The target was WD repeat domain-containing protein 83 (wdr83) from zebrafish, Danio rerio.

Target sequence: MAFPQPRPQAPQLPQHLWRTVDCQQGAVRAVRFNADGNYLLTCGSDKSLKLWSVSRGTLLKTYSGHGYEVLDADGSYDNSQLCSCSSDKTVILWDVASGQVTRKLRGHAGKVNCVQFNEEATVMLSGSIDGTVRCWDTRSRRMEPIQILDESQDGISSLKVSEHELLTGSVDGRVRRYDLRMGQLQVDYIGSPITCVCFSRDGQCTLSSSLDSTVRLLDKSTGEMLGEYSGHVNKGYKLDCCLTDKDTHVLSCSEDGHVYYWDLVEGSLTLKLPVGKAVVQSLSFHPTEPRLLTSMEGRVQVWGAEPEDAAENES

Starting nanobody (VHH) sequence: QVQLVETGGGLVQPGGSLRLSCTASGFTFSTYAMNWVRQAPGKGLEWLSGISSGGSYTSYADSVKGRFTISRDNAKNTLYLQMNSLQPDDTAVYFCARGGYSSGWYDEYFDYWGQGTQVTVSS

A model of the two together, with the target as the first chain:
Amino acid sequence: MAFPQPRPQAPQLPQHLWRTVDCQQGAVRAVRFNADGNYLLTCGSDKSLKLWSVSRGTLLKTYSGHGYEVLDADGSYDNSQLCSCSSDKTVILWDVASGQVTRKLRGHAGKVNCVQFNEEATVMLSGSIDGTVRCWDTRSRRMEPIQILDESQDGISSLKVSEHELLTGSVDGRVRRYDLRMGQLQVDYIGSPITCVCFSRDGQCTLSSSLDSTVRLLDKSTGEMLGEYSGHVNKGYKLDCCLTDKDTHVLSCSEDGHVYYWDLVEGSLTLKLPVGKAVVQSLSFHPTEPRLLTSMEGRVQVWGAEPEDAAENES
Amino acid sequence: QVQLVETGGGLVQPGGSLRLSCTASGFTFSTYAMNWVRQAPGKGLEWLSGISSGGSYTSYADSVKGRFTISRDNAKNTLYLQMNSLQPDDTAVYFCARGGYSSGWYDEYFDYWGQGTQVTVSS
Repeated sequence: MAFPQPRPQAPQLPQHLWRTVDCQQGAVRAVRFNADGNYLLTCGSDKSLKLWSVSRGTLLKTYSGHGYEVLDADGSYDNSQLCSCSSDKTVILWDVASGQVTRKLRGHAGKVNCVQFNEEATVMLSGSIDGTVRCWDTRSRRMEPIQILDESQDGISSLKVSEHELLTGSVDGRVRRYDLRMGQLQVDYIGSPITCVCFSRDGQCTLSSSLDSTVRLLDKSTGEMLGEYSGHVNKGYKLDCCLTDKDTHVLSCSEDGHVYYWDLVEGSLTLKLPVGKAVVQSLSFHPTEPRLLTSMEGRVQVWGAEPEDAAENES
Repeated sequence: QVQLVETGGGLVQPGGSLRLSCTASGFTFSTYAMNWVRQAPGKGLEWLSGISSGGSYTSYADSVKGRFTISRDNAKNTLYLQMNSLQPDDTAVYFCARGGYSSGWYDEYFDYWGQGTQVTVSS
């Protein structure tokens, strides 16, 4: 008359170190998966952008052309193009295979903190400390932006694109969501400088991190706060936040050398992942698998949900 | 040419107040974070406060938090520091400094500095 004992479920959270990469780029300001999660981009304070194989941990190509630190980058859905932005006030469009600069776009009046392709890679969007978001046509030889969004009262720190929507975070303490086709704008007031924004995987929520050391989950349609996550340290750095591949947990970088995991629904701290003894500047979560990238100083680490079994690998 | 000119220093009694100004020229003031730094006699530089380019975010060193207030007027290209409850150990040369406002929102490197203004707190 005994019930079957349920088999213990291993956590599906990336907490096991698989790989450490010394990028040779000075400080790595941002680390990003590409769209399919097979490649990663590293943005160096040495002015370089690098592309790596995630599975092999090997350098595939170095992209040189920025005049100062590279602050963010993105890969197009088809892996044919990269974009990057820099303290040199420019956005660069790269051809992946050749490593050549396709366009070097000027116009921002200050450093460019964030950049992303839209889903079709027909547009690049960039956000700057100058308080503007600029939209650039990837297919045109014109060097001028096709649109400038200047609603923010202070610098733009983060942006994300999903379908026809643009989500932005500003130092003015506001998260803005633009409907790029209909020209509509929704504003959510957080009250502290925003460092990172993202959409939930199901597209129903937005997540924001801010310099009050708090990450907040909001209902996209109503602006109602659904969750609030704290205990980490975010007081002076543009730190990344994200959701897991299945929207079960909230993650944040921290100035104390950890990545924090909270249960999305309960809001409780699930894991405090020790990355090192310096600021964890950037993170990126795999689009479909429980795999995490972290950057701390000049090192990038790849984390998986189970220990990498090198002794059982076919090699 | 980038210029930063501090004014408003002087002699004040303990417990007193001063307001420093820094007038900027030669660059687009509204796209740079700005900072106040001081140097007491015989000591190194001490960062005091910073303000974002649009003025919506400010930060302070623990030594001045609650007593000093940074602000800016982008229409007048002017940075301010309101200093209250001054004590003798606030005696220093006060500099305004332009920050790059790089990856950390707090620029560890200041590329242009003013000439400084003397503040003396003495009974």

Residues are numbered sequentially along each chain, not by an antibody scheme. The site consisted mostly of loops. At the start, the binder's CDR1 lay against target Ala109 and Asp130, CDR2 hydrogen-bonded to target Asp154, and CDR3 reached target Lys111, Ser157, Val171, Gly236 and Lys238. All structures and outcomes were computed, not measured by experiment. Each mutant was built from, and compared with, the best design so far, called the incumbent.

## Mutant 1: S102E/W105M

In CDR3, the Ser102 backbone had hydrogen-bonded to target Lys111, and Trp105 had rested on target Ser157, Val171, Gly236 and Lys238. S102E/W105M: essentially no change in predicted binding, so the starting design stayed.

Glu102 formed a salt bridge with target Lys111 but lay near target Glu69, while Met105 only grazed target Gly236. The pose shifted, bringing binder Tyr101 onto target Val171 and Leu211, which may have offset the loss of the tryptophan.

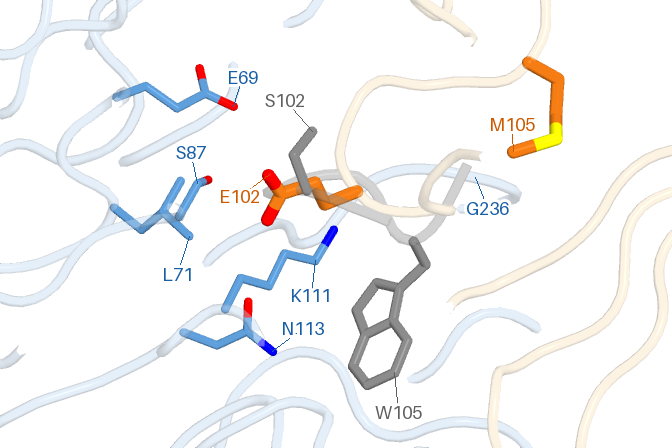
S102E/W105M near target Glu69, Lys111 and Gly236, with old side chains in gray (overlaid on the new pose), new ones in orange and target residues in blue. These views use one predicted model apiece and draw its polar contacts as dashes; a bond that most other predictions lack is treated as absent in the text.

## Mutant 2: T28E/S56T/S103W

Thr28 in CDR1 had no stable contact, and Ser103 in CDR3 only brushed target Lys111. Ser56 in CDR2 had hydrogen-bonded to target Asp154 and the Val171 backbone. For T28E/S56T/S103W, predicted binding to the target was higher, and this mutant became the incumbent.

Trp103 settled against target Ser157, Val171 and Leu211, while binder Trp105 left that valine. Thr56 kept the bonds to target Asp154 and also met target Gln153, whereas Glu28 hardly reached target Ala109. A large ring covering nonpolar side chains plausibly helped, although no edit was tested alone.

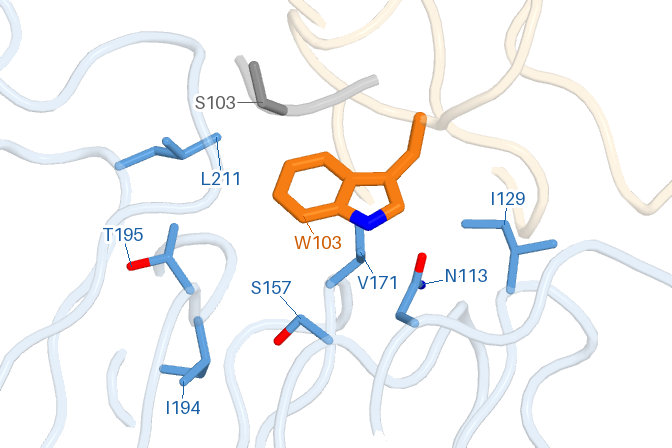
S103W with target Ser157, Val171, Thr195 and Leu211.

## Mutant 3: T56Y/Y57N

In CDR2, Thr56 had contacted target Gln153, Asp154 and Asp172, and Tyr57 had leaned on target Pro193. Swapping in T56Y/Y57N was predicted to leave the nanobody a weaker binder, and the pair was dropped.

Tyr56 hydrogen-bonded to target Gln153 but kept only its backbone bond to target Asp154. Asn57 still touched target Pro193. In CDR1, Thr31 lost its packing on target Ala109 and Asp130 as its neighbors gained contacts. The missing side-chain bond, the smaller residue at 57 or the CDR1 rearrangement could each have been responsible.

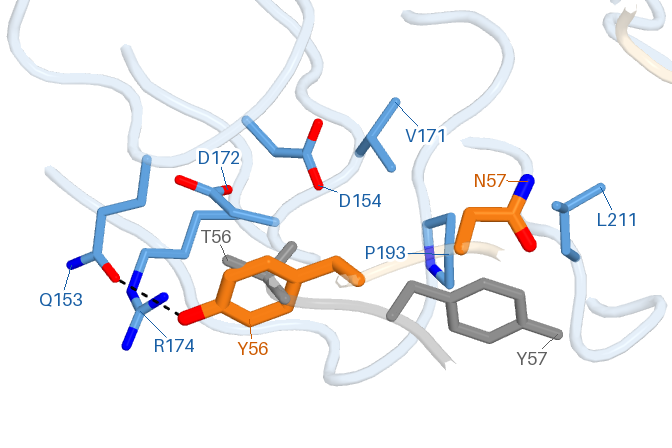
T56Y/Y57N with target Gln153, Asp154, Asp172 and Pro193.

## Mutant 4: G104E

Gly104 in CDR3 had made only glancing contact with target Gly236. G104E: no appreciable change in modelled binding, and the incumbent stood.

Glu104 lay against target Gly236 and Tyr237, and nearby CDR3 aromatics picked up contacts. The position apparently had room for a side chain, but the carboxylate found no charged partner.

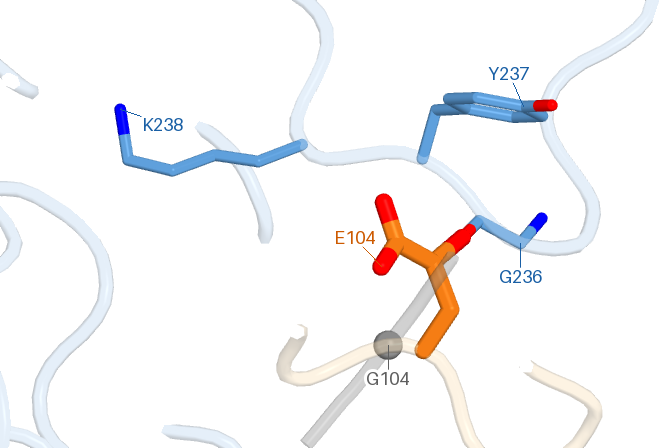
G104E with target Gly236, Tyr237 and Lys238.

## Mutant 5: E28T/S102E/G104Y

Binder Glu28, Ser102 and Gly104 had lightly touched target Ala109, Lys111 and Gly236, respectively. For E28T/S102E/G104Y, computed binding was about steady, and none of the edits was retained.

Thr28 remained peripheral, and Glu102 packed against target Lys111 and Ile129. Tyr104 covered target Gly236 and Tyr237 and hydrogen-bonded to target Gln281. The contacts did not explain why these additions brought no benefit.

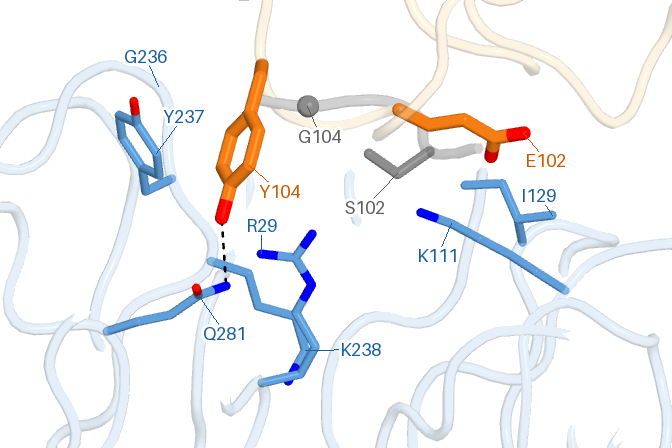
S102E/G104Y with target Lys111, Ile129, Tyr237 and Gln281.

## Mutant 6: T56S/G104E/Y109S

Binder Thr56 had contacted target Gln153, Asp154 and Asp172. In CDR3, Gly104 had skimmed target Gly236, and Tyr109 had no lasting contact. Swapping in T56S/G104E/Y109S gave an expected weakening of binding, so the incumbent was kept.

Ser56 held target Asp154 but no longer reached target Gln153. The pose moved, and Glu104 formed a salt bridge with target Arg29 while approaching the like charge of target Glu69. Losing the threonine methyl group may have cost packing, and Tyr109 may have supported the CDR3 conformation, but these effects could not be separated.

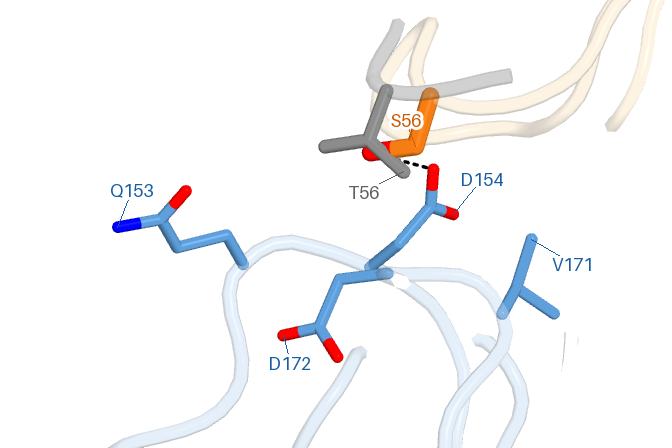
T56S with target Gln153, Asp154, Val171 and Asp172.

## Mutant 7: A33W/G104E/W105L

Ala33 in CDR1 had no stable contact. In CDR3, Gly104 had grazed target Gly236, while Trp105 had shared a backbone hydrogen bond with that glycine and rested on target Tyr237. A33W/G104E/W105L: a better predicted binder, and the new incumbent.

Trp33 reached target Val171, whereas Glu104 made no steady contact and Leu105 only brushed target Tyr237. Since G104E alone had been neutral, extra nonpolar burial by Trp33 was a reasonable explanation, though a contribution from W105L could not be excluded.

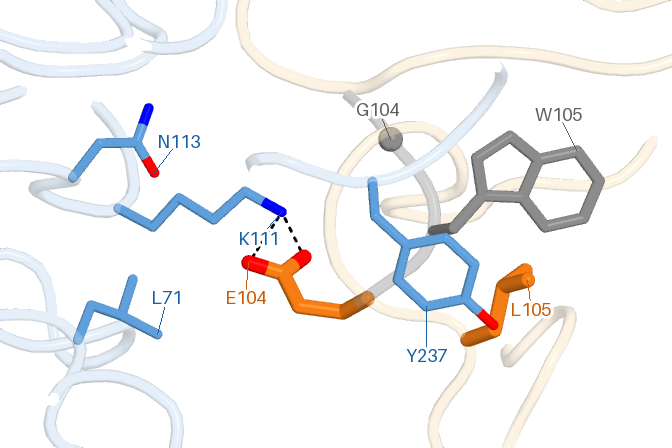
G104E/W105L with target Leu71, Lys111, Asn113 and Tyr237.

## Mutant 8: G100P/S102E/E108G

Of these CDR3 residues, Gly100 had lightly touched target Lys111, while Ser102 and Glu108 had no persistent contact. For G100P/S102E/E108G, predicted binding held roughly steady, and the edits were set aside.

Glu102 lay along target Lys111 and Ile129 and hydrogen-bonded to target Asn113. Pro100 and Gly108 did not engage the target. The new bond may only have repaid the cost of removing water from a carboxylate.

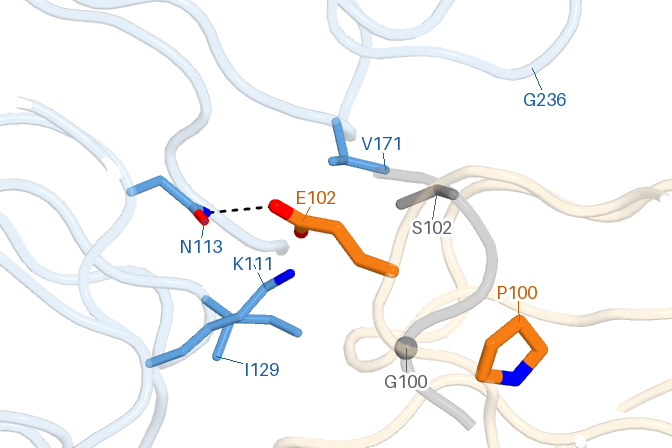
G100P/S102E with target Lys111, Asn113 and Ile129.

## Mutant 9: L105M

Leu105 in CDR3 had been in marginal contact with target Tyr237. Swapping in L105M was predicted to leave the nanobody about an equally good binder, so leucine remained.

Met105 packed against target Gly236, and binder Tyr101, Trp103 and Tyr106 gained hydrogen bonds. Those bonds brought no evident advantage, and the position seemed to accept either nonpolar side chain.

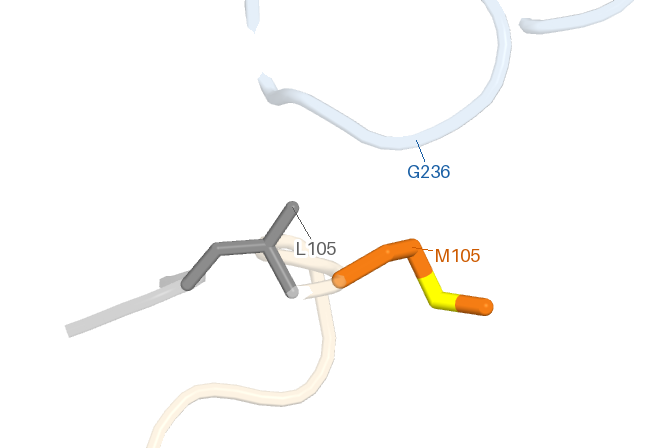
L105M with target Gly236.

## Mutant 10: D107S

Asp107 in CDR3 had no consistent partner on the target. D107S: little or no change in computed binding, and the edit was not kept.

Ser107 likewise made no stable contact. Binder Tyr101 took over target Ser157 and Val171 from binder Trp103, suggesting that one aromatic ring could compensate for another on this patch.

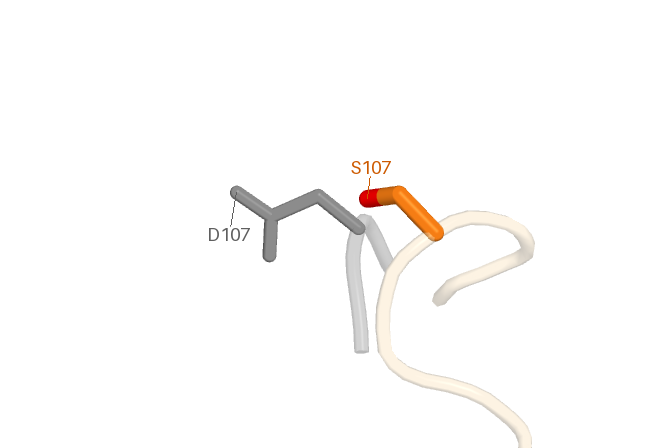
D107S, with no target residue close enough to be drawn.

## Mutant 11: T56S/S102E

Binder Thr56 had sat against target Gln153, Asp154 and Asp172, while binder Ser102 had no steady contact. For T56S/S102E, modelled binding was slightly lower, and the incumbent stayed.

Ser56 gained a hydrogen bond to the target Val171 backbone but again lost target Gln153. Glu102 bonded to target Ser87 and Lys111 while pressing against the like-charged target Glu69. Binder Trp33 and Trp103 both left target Val171, so lost packing may have narrowly outweighed the polar gains.

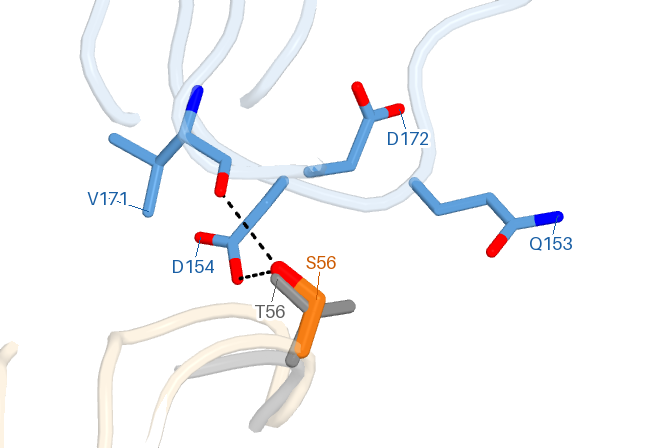
T56S beside target Gln153, Asp154, Val171 and Asp172.

## Mutant 12: S59Y/Y101D/S102E

Ser59 in CDR2 and Tyr101 and Ser102 in CDR3 all lacked stable target contacts in the incumbent. Swapping in S59Y/Y101D/S102E was predicted to make the nanobody a stronger binder, and all three edits were carried forward.

Glu102 now formed a salt bridge with target Arg29, and the Asp101 backbone hydrogen-bonded to target Lys111, although both acids lay near target Glu69. Binder Leu105 gained a backbone bond to target Gly236, and Tyr59 stayed off the interface. No earlier mutant containing S102E had improved, so any benefit from it probably depended on context, perhaps on Asp101 letting it reach the arginine.

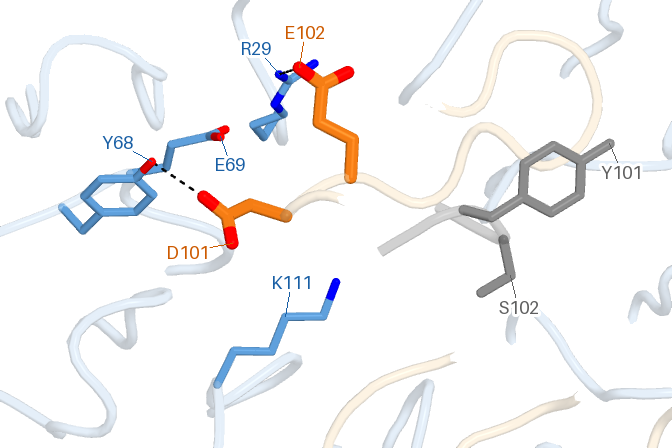
Y101D/S102E with target Arg29, Tyr68, Glu69 and Lys111.

## Mutant 13: Y106P/Y109S

In CDR3, Tyr106 had rested on target Gly236, and Tyr109 had no lasting contact. Y106P/Y109S: a worse predicted binder, which was discarded.

Neither new residue engaged the target, and binder Leu105 lost its packing and backbone bond with target Gly236. Gains elsewhere, including a salt bridge from binder Glu102 to target Lys111, did not compensate. Proline may have distorted the loop, but Y109S was also suspect because both mutants containing it fared worse.

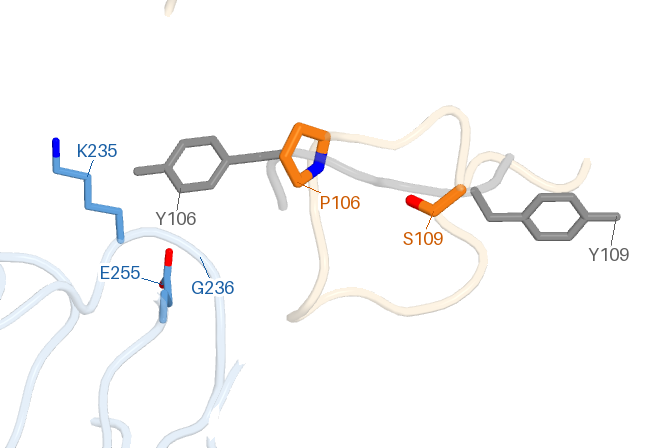
Y106P/Y109S with target Lys235, Gly236 and Glu255.

## Mutant 14: T31K

Thr31 in CDR1 had nestled against target Ala109, Gly110 and Asp130. For T31K, predicted binding was far lower, and threonine was retained.

The mutant could not be placed reliably on the target, so its contacts were unknown. Although lysine might have paired with target Asp130, its long, charged side chain probably did not fit where the compact threonine had.

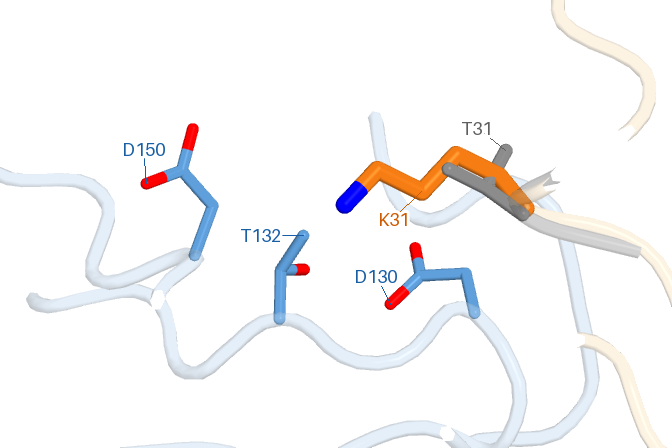
T31K with target Asp130, Thr132 and Asp150.

## Final design and target preferences

The best design was mutant 12, which carried T28E/A33W/S56T/S59Y/Y101D/S102E/S103W/G104E/W105L. It was predicted to bind far better than the starting nanobody, with a confidently modelled interface.

Final sequence: QVQLVETGGGLVQPGGSLRLSCTASGFEFSTYWMNWVRQAPGKGLEWLSGISSGGTYTYYADSVKGRFTISRDNAKNTLYLQMNSLQPDDTAVYFCARGGDEWELYDEYFDYWGQGTQVTVSS

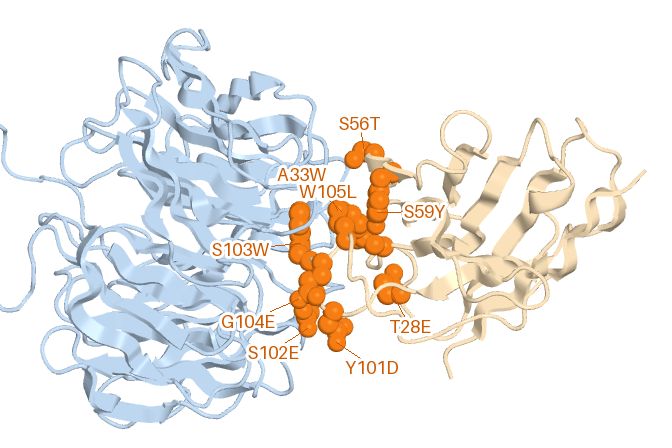
The final complex, with the target in pale blue, the binder in pale orange and side chains that differ from the start as orange spheres.

The predictions favored a compact threonine at binder position 31 and small residues at 52 to 56 whose hydroxyls and backbone hydrogen-bonded to target Asp154, preferably with threonine at 56. They also favored aromatic cover for target Val171, Pro193 and Leu211, supplied by binder Trp33, Tyr57 and Trp103. In CDR3, the preferred arrangement paired Glu102 with target Arg29 and the Asp101 backbone with target Lys111, and held binder Leu105 and Tyr106 against target Gly236. Every gain came from combined edits, so these individual roles remained inferences.

Single edits at binder positions 104, 105 and 107 were tolerated without benefit, and an added salt bridge did not reliably help. The predictions argued most strongly against lysine at binder position 31, and also against combinations that replaced Thr56 or removed the tyrosines at 57, 106 or 109.